Mutating a nanobody against a DUF4123 protein

The target was a DUF4123 domain-containing protein from Enterobacterales, possibly a single domain of it: MHHLTTEQLADIPAKRLYALVCGLQYERAFGRELSYDKETVLPLFNTFPDTQIAWAGPWLINIADMPEREDELIQLEQQFPAVSWLETRTDFTVLAAHLASLLNILLDDGQVALFRYYDPGVLHSINTILSEEQRAHFLMGIEQWHYRHNGEHFTLTPFDTVQEKR

The starting nanobody, numbered sequentially along its chain: QVQLQESGGGLVQPGGSLRLSCAASGRTDSIDRMSWFRQAPGKEREFVAVALWSDGRTFYADSVQGRFTVSRDDAKNTVYLQMNSLKPEDTAVYYCAIRLEGGEPGGYRYWGQGTQVTVSA

Predicted starting complex, target first:
Amino acid sequence: MHHLTTEQLADIPAKRLYALVCGLQYERAFGRELSYDKETVLPLFNTFPDTQIAWAGPWLINIADMPEREDELIQLEQQFPAVSWLETRTDFTVLAAHLASLLNILLDDGQVALFRYYDPGVLHSINTILSEEQRAHFLMGIEQWHYRHNGEHFTLTPFDTVQEKR
Amino acid sequence: QVQLQESGGGLVQPGGSLRLSCAASGRTDSIDRMSWFRQAPGKEREFVAVALWSDGRTFYADSVQGRFTVSRDDAKNTVYLQMNSLKPEDTAVYYCAIRLEGGEPGGYRYWGQGTQVTVSA
């Protein structure tokens, strides 16, 4: 007979909610910039020279136990294509590092381009943009990635993209 | 299916008070939270307040903190928004929204029709 003890259950990481937010559109909607906080609000443009424009780039926000922050970002999502949501058991700083590593892609001609996956329109096209292997790497450690596109809701998983009826 | 019905809106002078109600009916067996949003003419819909069903905590937008209070009646699946010290800038259509347990984060599927609040001298 096999079962998990309370201590074994306590060792399983909880699934947590994060928001990926475009800093430029946040400032347009609220008249203020996102502020760095090492535990809850991290810019993904975190390597020179991109740090010079970090305020306007993508930010990862830990939504855990912050329903007013979640509702403010729902407000932003209704205004601009500027928000998506990630559910994962991956630690906040590990997730931020992973996402930051994905912002630059090497093109066939050797040029490096910004991969703007924090724009839901770009995110919606990942099956066209990425090979199956690239997609698997892209979604590594991410259980669900929710976004809106043209007024409809979608969820990326490691295996598929599911349209949600609302 | 969930249906939401707001009530309690109206015309009030600055400094006055109103109490809005949002009653949920239908498939309401596991509410996660209920939120209030508002939309003034020519503006985007904005967050006002949220009530969590699991532990009863409430949270407010900075613009209404200290003036508005959310309360709930679990038996009636109803949330109330007590609005005190009303200002002309509180004039808007007020909407309630609900998320059920297991509902998709980052959004609300169910919205009410709205109730008009007008604050004018």

All structures and binding effects here came from computation rather than measurement.

The first trial changed R to F at position 109, in the binder's CDR3, where the arginine had rested against target R166. Predicted affinity after this mutation stood far below that of the running best, the starting design. No reliable pose emerged, so the aromatic ring's contacts were unknown.

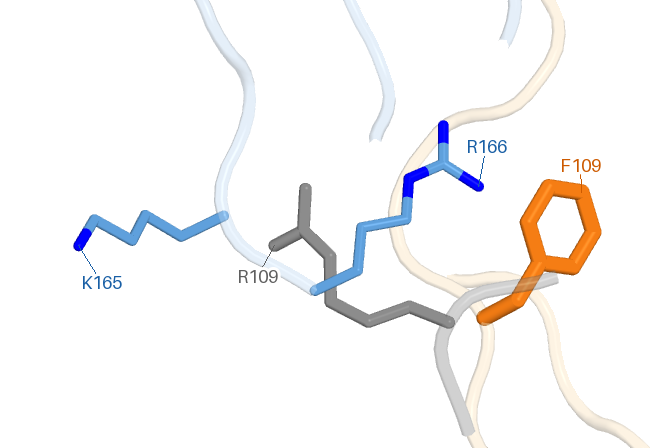
R to F at position 109, overlaid on the earlier pose near target K165 and R166, with the old side chain gray, the new one orange and target residues blue. Only one of the repeated predictions is pictured each time, with dashes for its possible hydrogen bonds; the text goes by what most predictions agree on, which may be fewer bonds.

The second trial changed the same R109, the neighbor of target R166, to I. This variant was predicted to associate far less readily than the running best. Its placement was also uncertain, suggesting that hydrophobic side chains, aromatic or branched, did not suit this charged neighborhood.

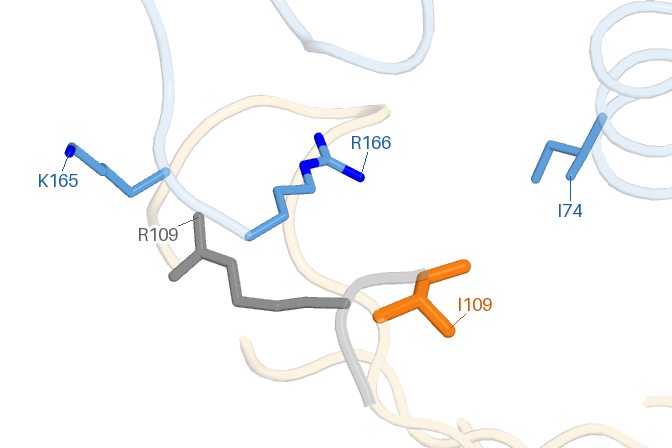
R to I at position 109, overlaid on the earlier pose near target I74, K165 and R166.

The third trial changed R to E at position 99 in CDR3, where the arginine had formed a salt bridge with target E70. The binder's modelled hold loosened greatly, and no dependable pose was found. Reversing the charge presumably turned attraction into repulsion.

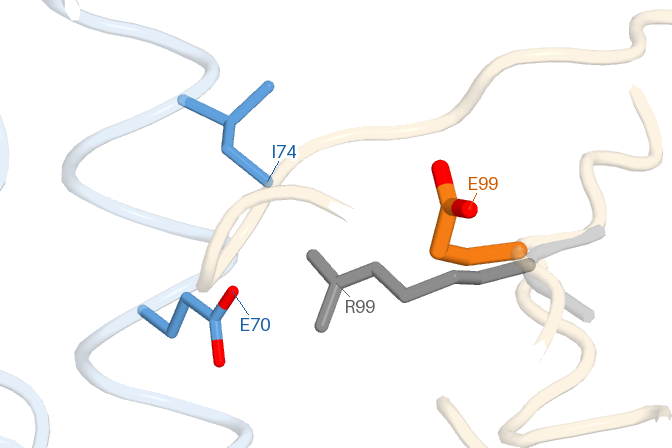
R to E at position 99, overlaid on the earlier pose near target E70 and I74.

The fourth trial changed F to Y at position 59 in CDR2, whose ring had lain against target P67 and E68. The mutation seemed to diminish predicted affinity sharply. The added hydroxyl may have crowded the site, but without a trustworthy pose the cause remained open.

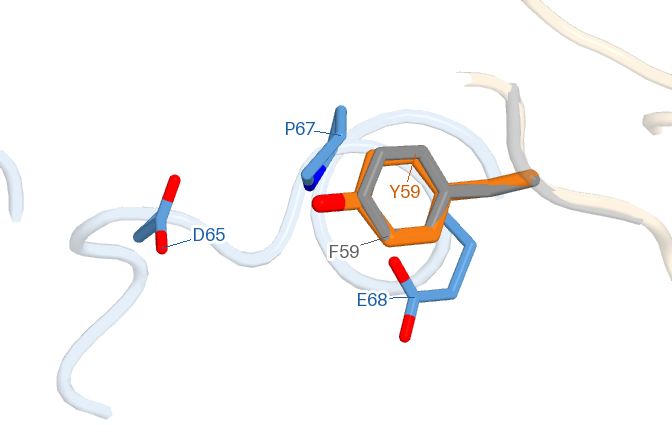
F to Y at position 59, overlaid on the earlier pose near target D65, P67 and E68.

The fifth trial combined S to D at position 35 in CDR1 with G to D at position 106 in CDR3. The serine had hydrogen-bonded to target D71, and the glycine's backbone to target E70. Computed affinity fell far below that of the running best, with no settled pose. Both mutations put acids where the partners were acidic, a plausible source of repulsion, though their effects could not be separated.

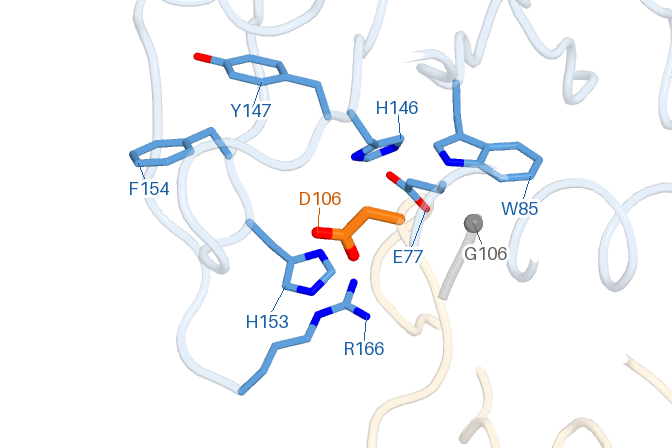
G to D at position 106, overlaid on the earlier pose near target E77, W85, H146 and R166.

The sixth trial changed R to D at position 109, again replacing the arginine beside target R166. The variant was predicted to associate far more readily and became the running best. D109 made no lasting target contact, and binder S35 lost its hydrogen bond to target D71, so contacts did not explain the gain. Since F and I had also removed the positive charge, the acid itself probably mattered, perhaps through longer-range attraction to target K165 and R166.

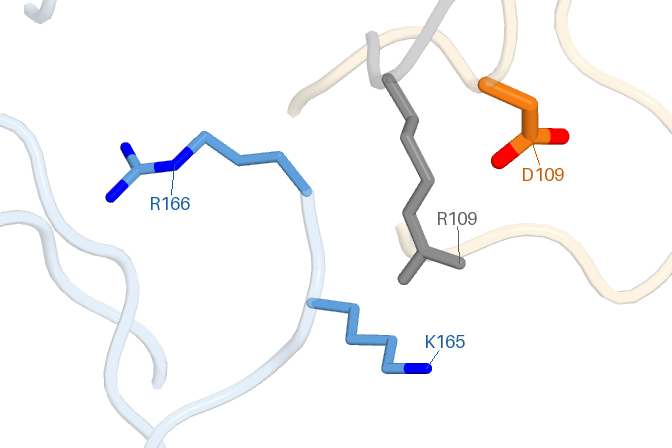
R to D at position 109, with target K165 and R166.

The seventh trial, built on D109, changed E to I at position 104 and P to A at position 105, both in CDR3. The glutamate had hydrogen-bonded to target H146 and H153 but lay near the like-charged target E164, while the proline had touched target L17 and E87. The modelled hold tightened, and both mutations joined the running best. I104 rested against target R166, and A105 kept the proline's partners. Relief of repulsion may have outweighed the lost hydrogen bonds, or the loop may have relaxed without proline; neither mutation could be credited alone.

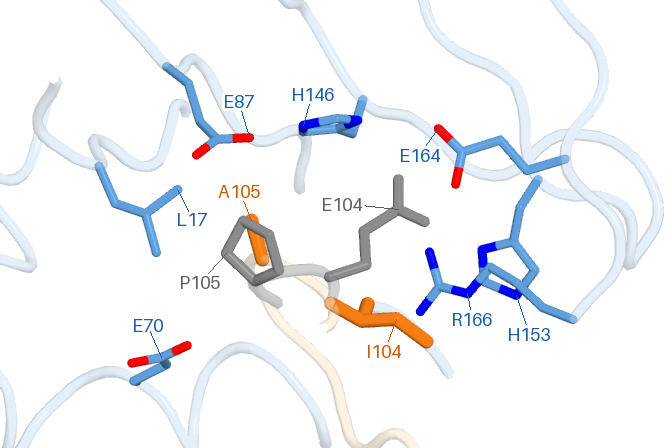
E to I at position 104 and P to A at position 105, with target L17, E87, H146, H153, E164 and R166.

The eighth trial changed R to G at position 99, the salt-bridge partner of target E70. This appeared to weaken predicted binding severely and left the pose uncertain. Glycine brought no repelling charge, so losing the arginine was apparently enough to do harm.

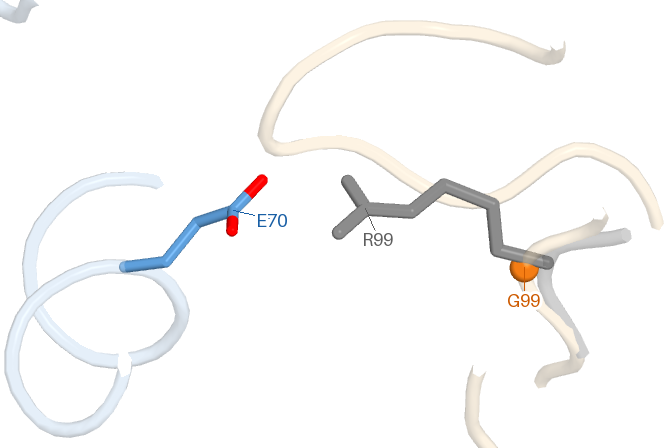
R to G at position 99, overlaid on the earlier pose near target E70.

The ninth trial changed S to D at position 35 alone; the serine by then only grazed target D71. Predicted affinity stood well below that of the running best, a large loss. D35 found no stable partner and the binder shifted, separating its framework residues F37, E44 and E46 from target I74, Q79 and Q75, respectively. Repulsion from target D71 was a likely cause.

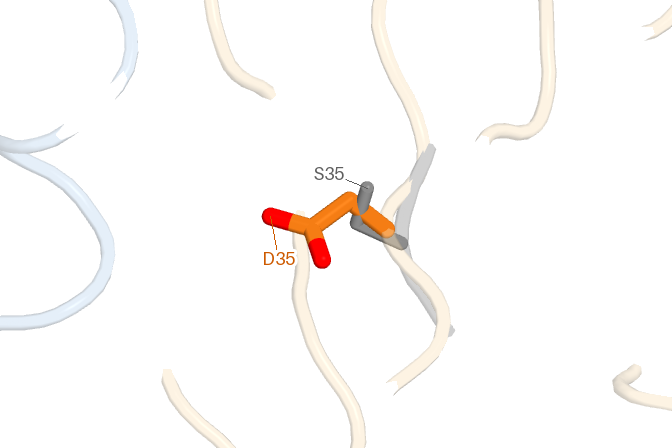
S to D at position 35, with the old binder overlaid on the new pose and no target residue close enough to draw.

The tenth trial changed G to F at position 106 and Y to R at position 108, both in CDR3. The glycine's backbone had bonded to target E70, while the tyrosine had hydrogen-bonded to target D71 and lain against it and I74. The variant was computed to associate much less readily, without a reliable pose. Either new bulk at 106 or loss of the ring at 108 could have disrupted the fit.

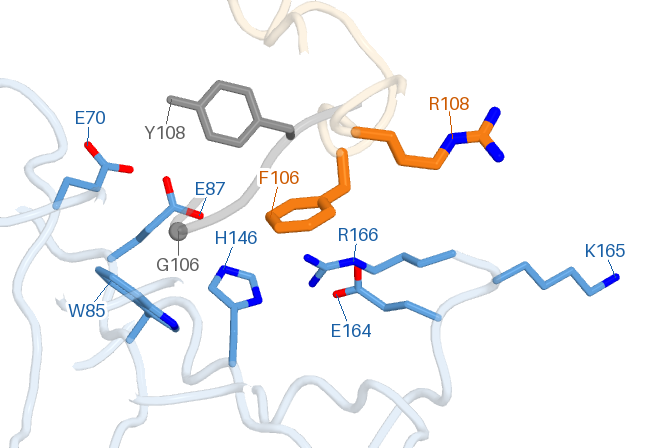
G to F at position 106 and Y to R at position 108, overlaid on the earlier pose near target E70, W85, E87 and R166.

The eleventh trial changed F to N at position 59, removing the ring from target P67 and E68. The predicted hold was essentially unchanged, and F59 was retained. N59 touched target E68 and hydrogen-bonded to its backbone. Binder R33 and S35 gained hydrogen bonds to the target's P67 backbone and D71, while binder F37 and Y108 lost some packing. These exchanges may have balanced, and the contrast with tyrosine suggested that size mattered more than aromaticity.

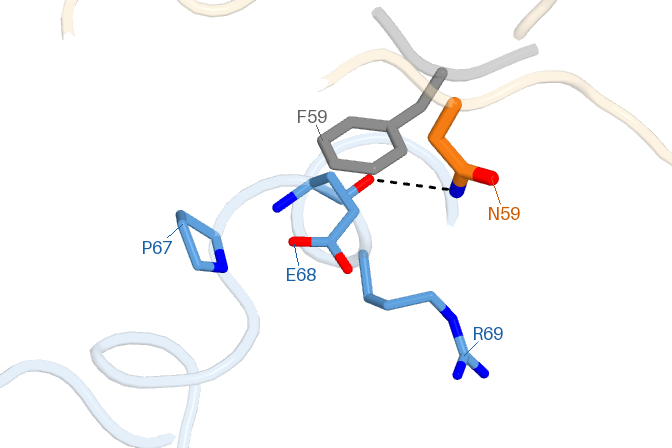
F to N at position 59, with target P67, E68 and R69.

The twelfth trial changed R to T at position 57 in CDR2, where the arginine had just brushed target P67. The mutation seemed to leave predicted affinity intact and was not kept. T57 had no persistent target contact, consistent with a peripheral position. Binder G106 also lost its backbone bond to target E70, suggesting that this bond was dispensable.

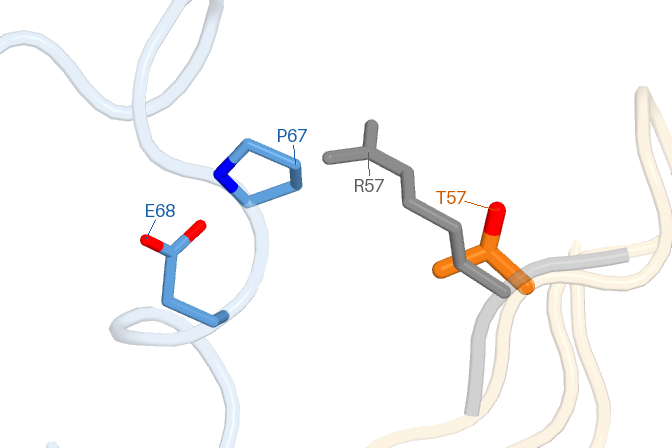
R to T at position 57, with target P67 and E68.

The thirteenth trial paired R to I at position 57, at the fringe of target P67, with R to S at position 99, the partner of target E70. Computed affinity dropped far below that of the running best, and no clear pose emerged. The earlier trials pointed to the missing salt bridge, although I57 was never tested alone.

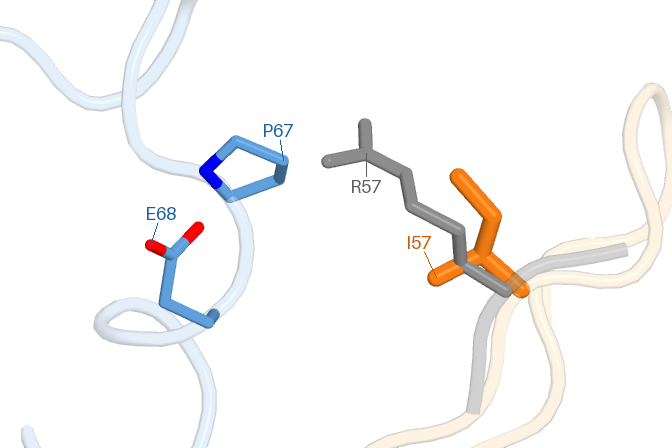
R to I at position 57, overlaid on the earlier pose near target P67 and E68.

The fourteenth trial changed G to A at position 106 and Y to F at position 108, residues that had engaged target E70 and target D71 and I74, respectively. The variant was predicted to associate far less readily, and its pose was uncertain. Even a methyl group might have strained the loop at 106, or the missing hydroxyl might have cost the bond to target D71.

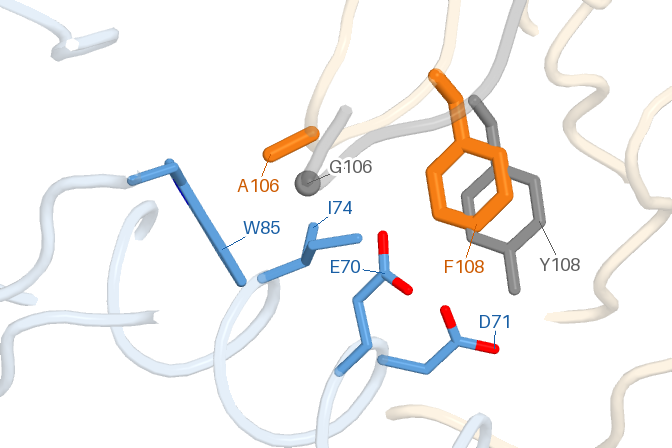
G to A at position 106 and Y to F at position 108, with target E70, D71, I74 and W85.

The fifteenth trial changed I to M at position 104, where the isoleucine had leaned on target R166. The modelled hold stayed about the same, so I104 remained. Methionine touched both target R166 and H153, but its longer reach apparently added little.

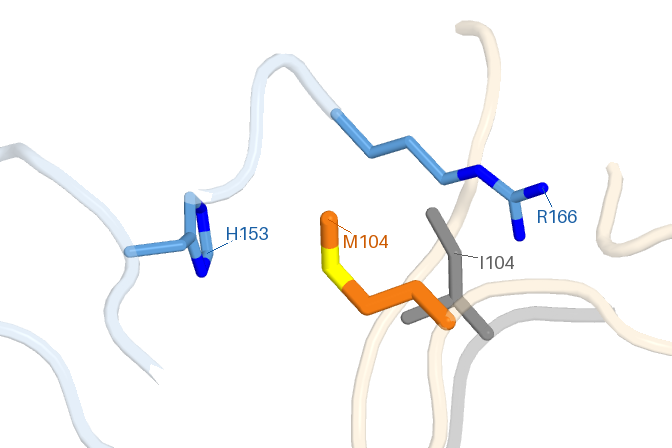
I to M at position 104, with target H153 and R166.

The best design overall came from the seventh trial. It carried I104, A105 and D109, and was predicted to bind far better than the starting design, with a confidently modelled interface: QVQLQESGGGLVQPGGSLRLSCAASGRTDSIDRMSWFRQAPGKEREFVAVALWSDGRTFYADSVQGRFTVSRDDAKNTVYLQMNSLKPEDTAVYYCAIRLEGGIAGGYDYWGQGTQVTVSA

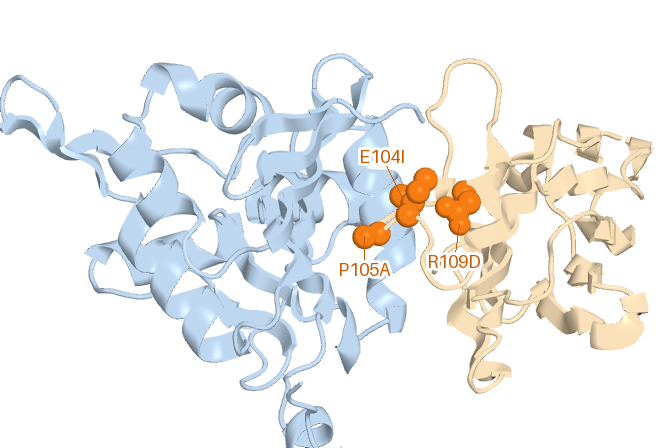
The final complex, with the target pale blue, the binder pale orange and the side chains that differ from the start as orange spheres.

The predictions favored a binder that met the target's acidic helix with positive charge. Binder R99 paired with target E70, and every variant lacking it fared far worse. Binder R33, never mutated, formed salt bridges with target E70 and D71, while the framework residues F37, E44, E46 and F47 lay along the target from D71 to Q79. The results argued against acids at binder positions 35 and 99, and for keeping G106 and Y108, although those two were only changed alongside other mutations.

Near target R166, the predictions favored aspartate at binder position 109 and disfavored phenylalanine and isoleucine. They favored hydrophobic I104 together with small A105, and methionine served equally at 104. Beside target P67 and E68, binder position 57 tolerated threonine, and position 59 accepted phenylalanine or asparagine but not the larger tyrosine.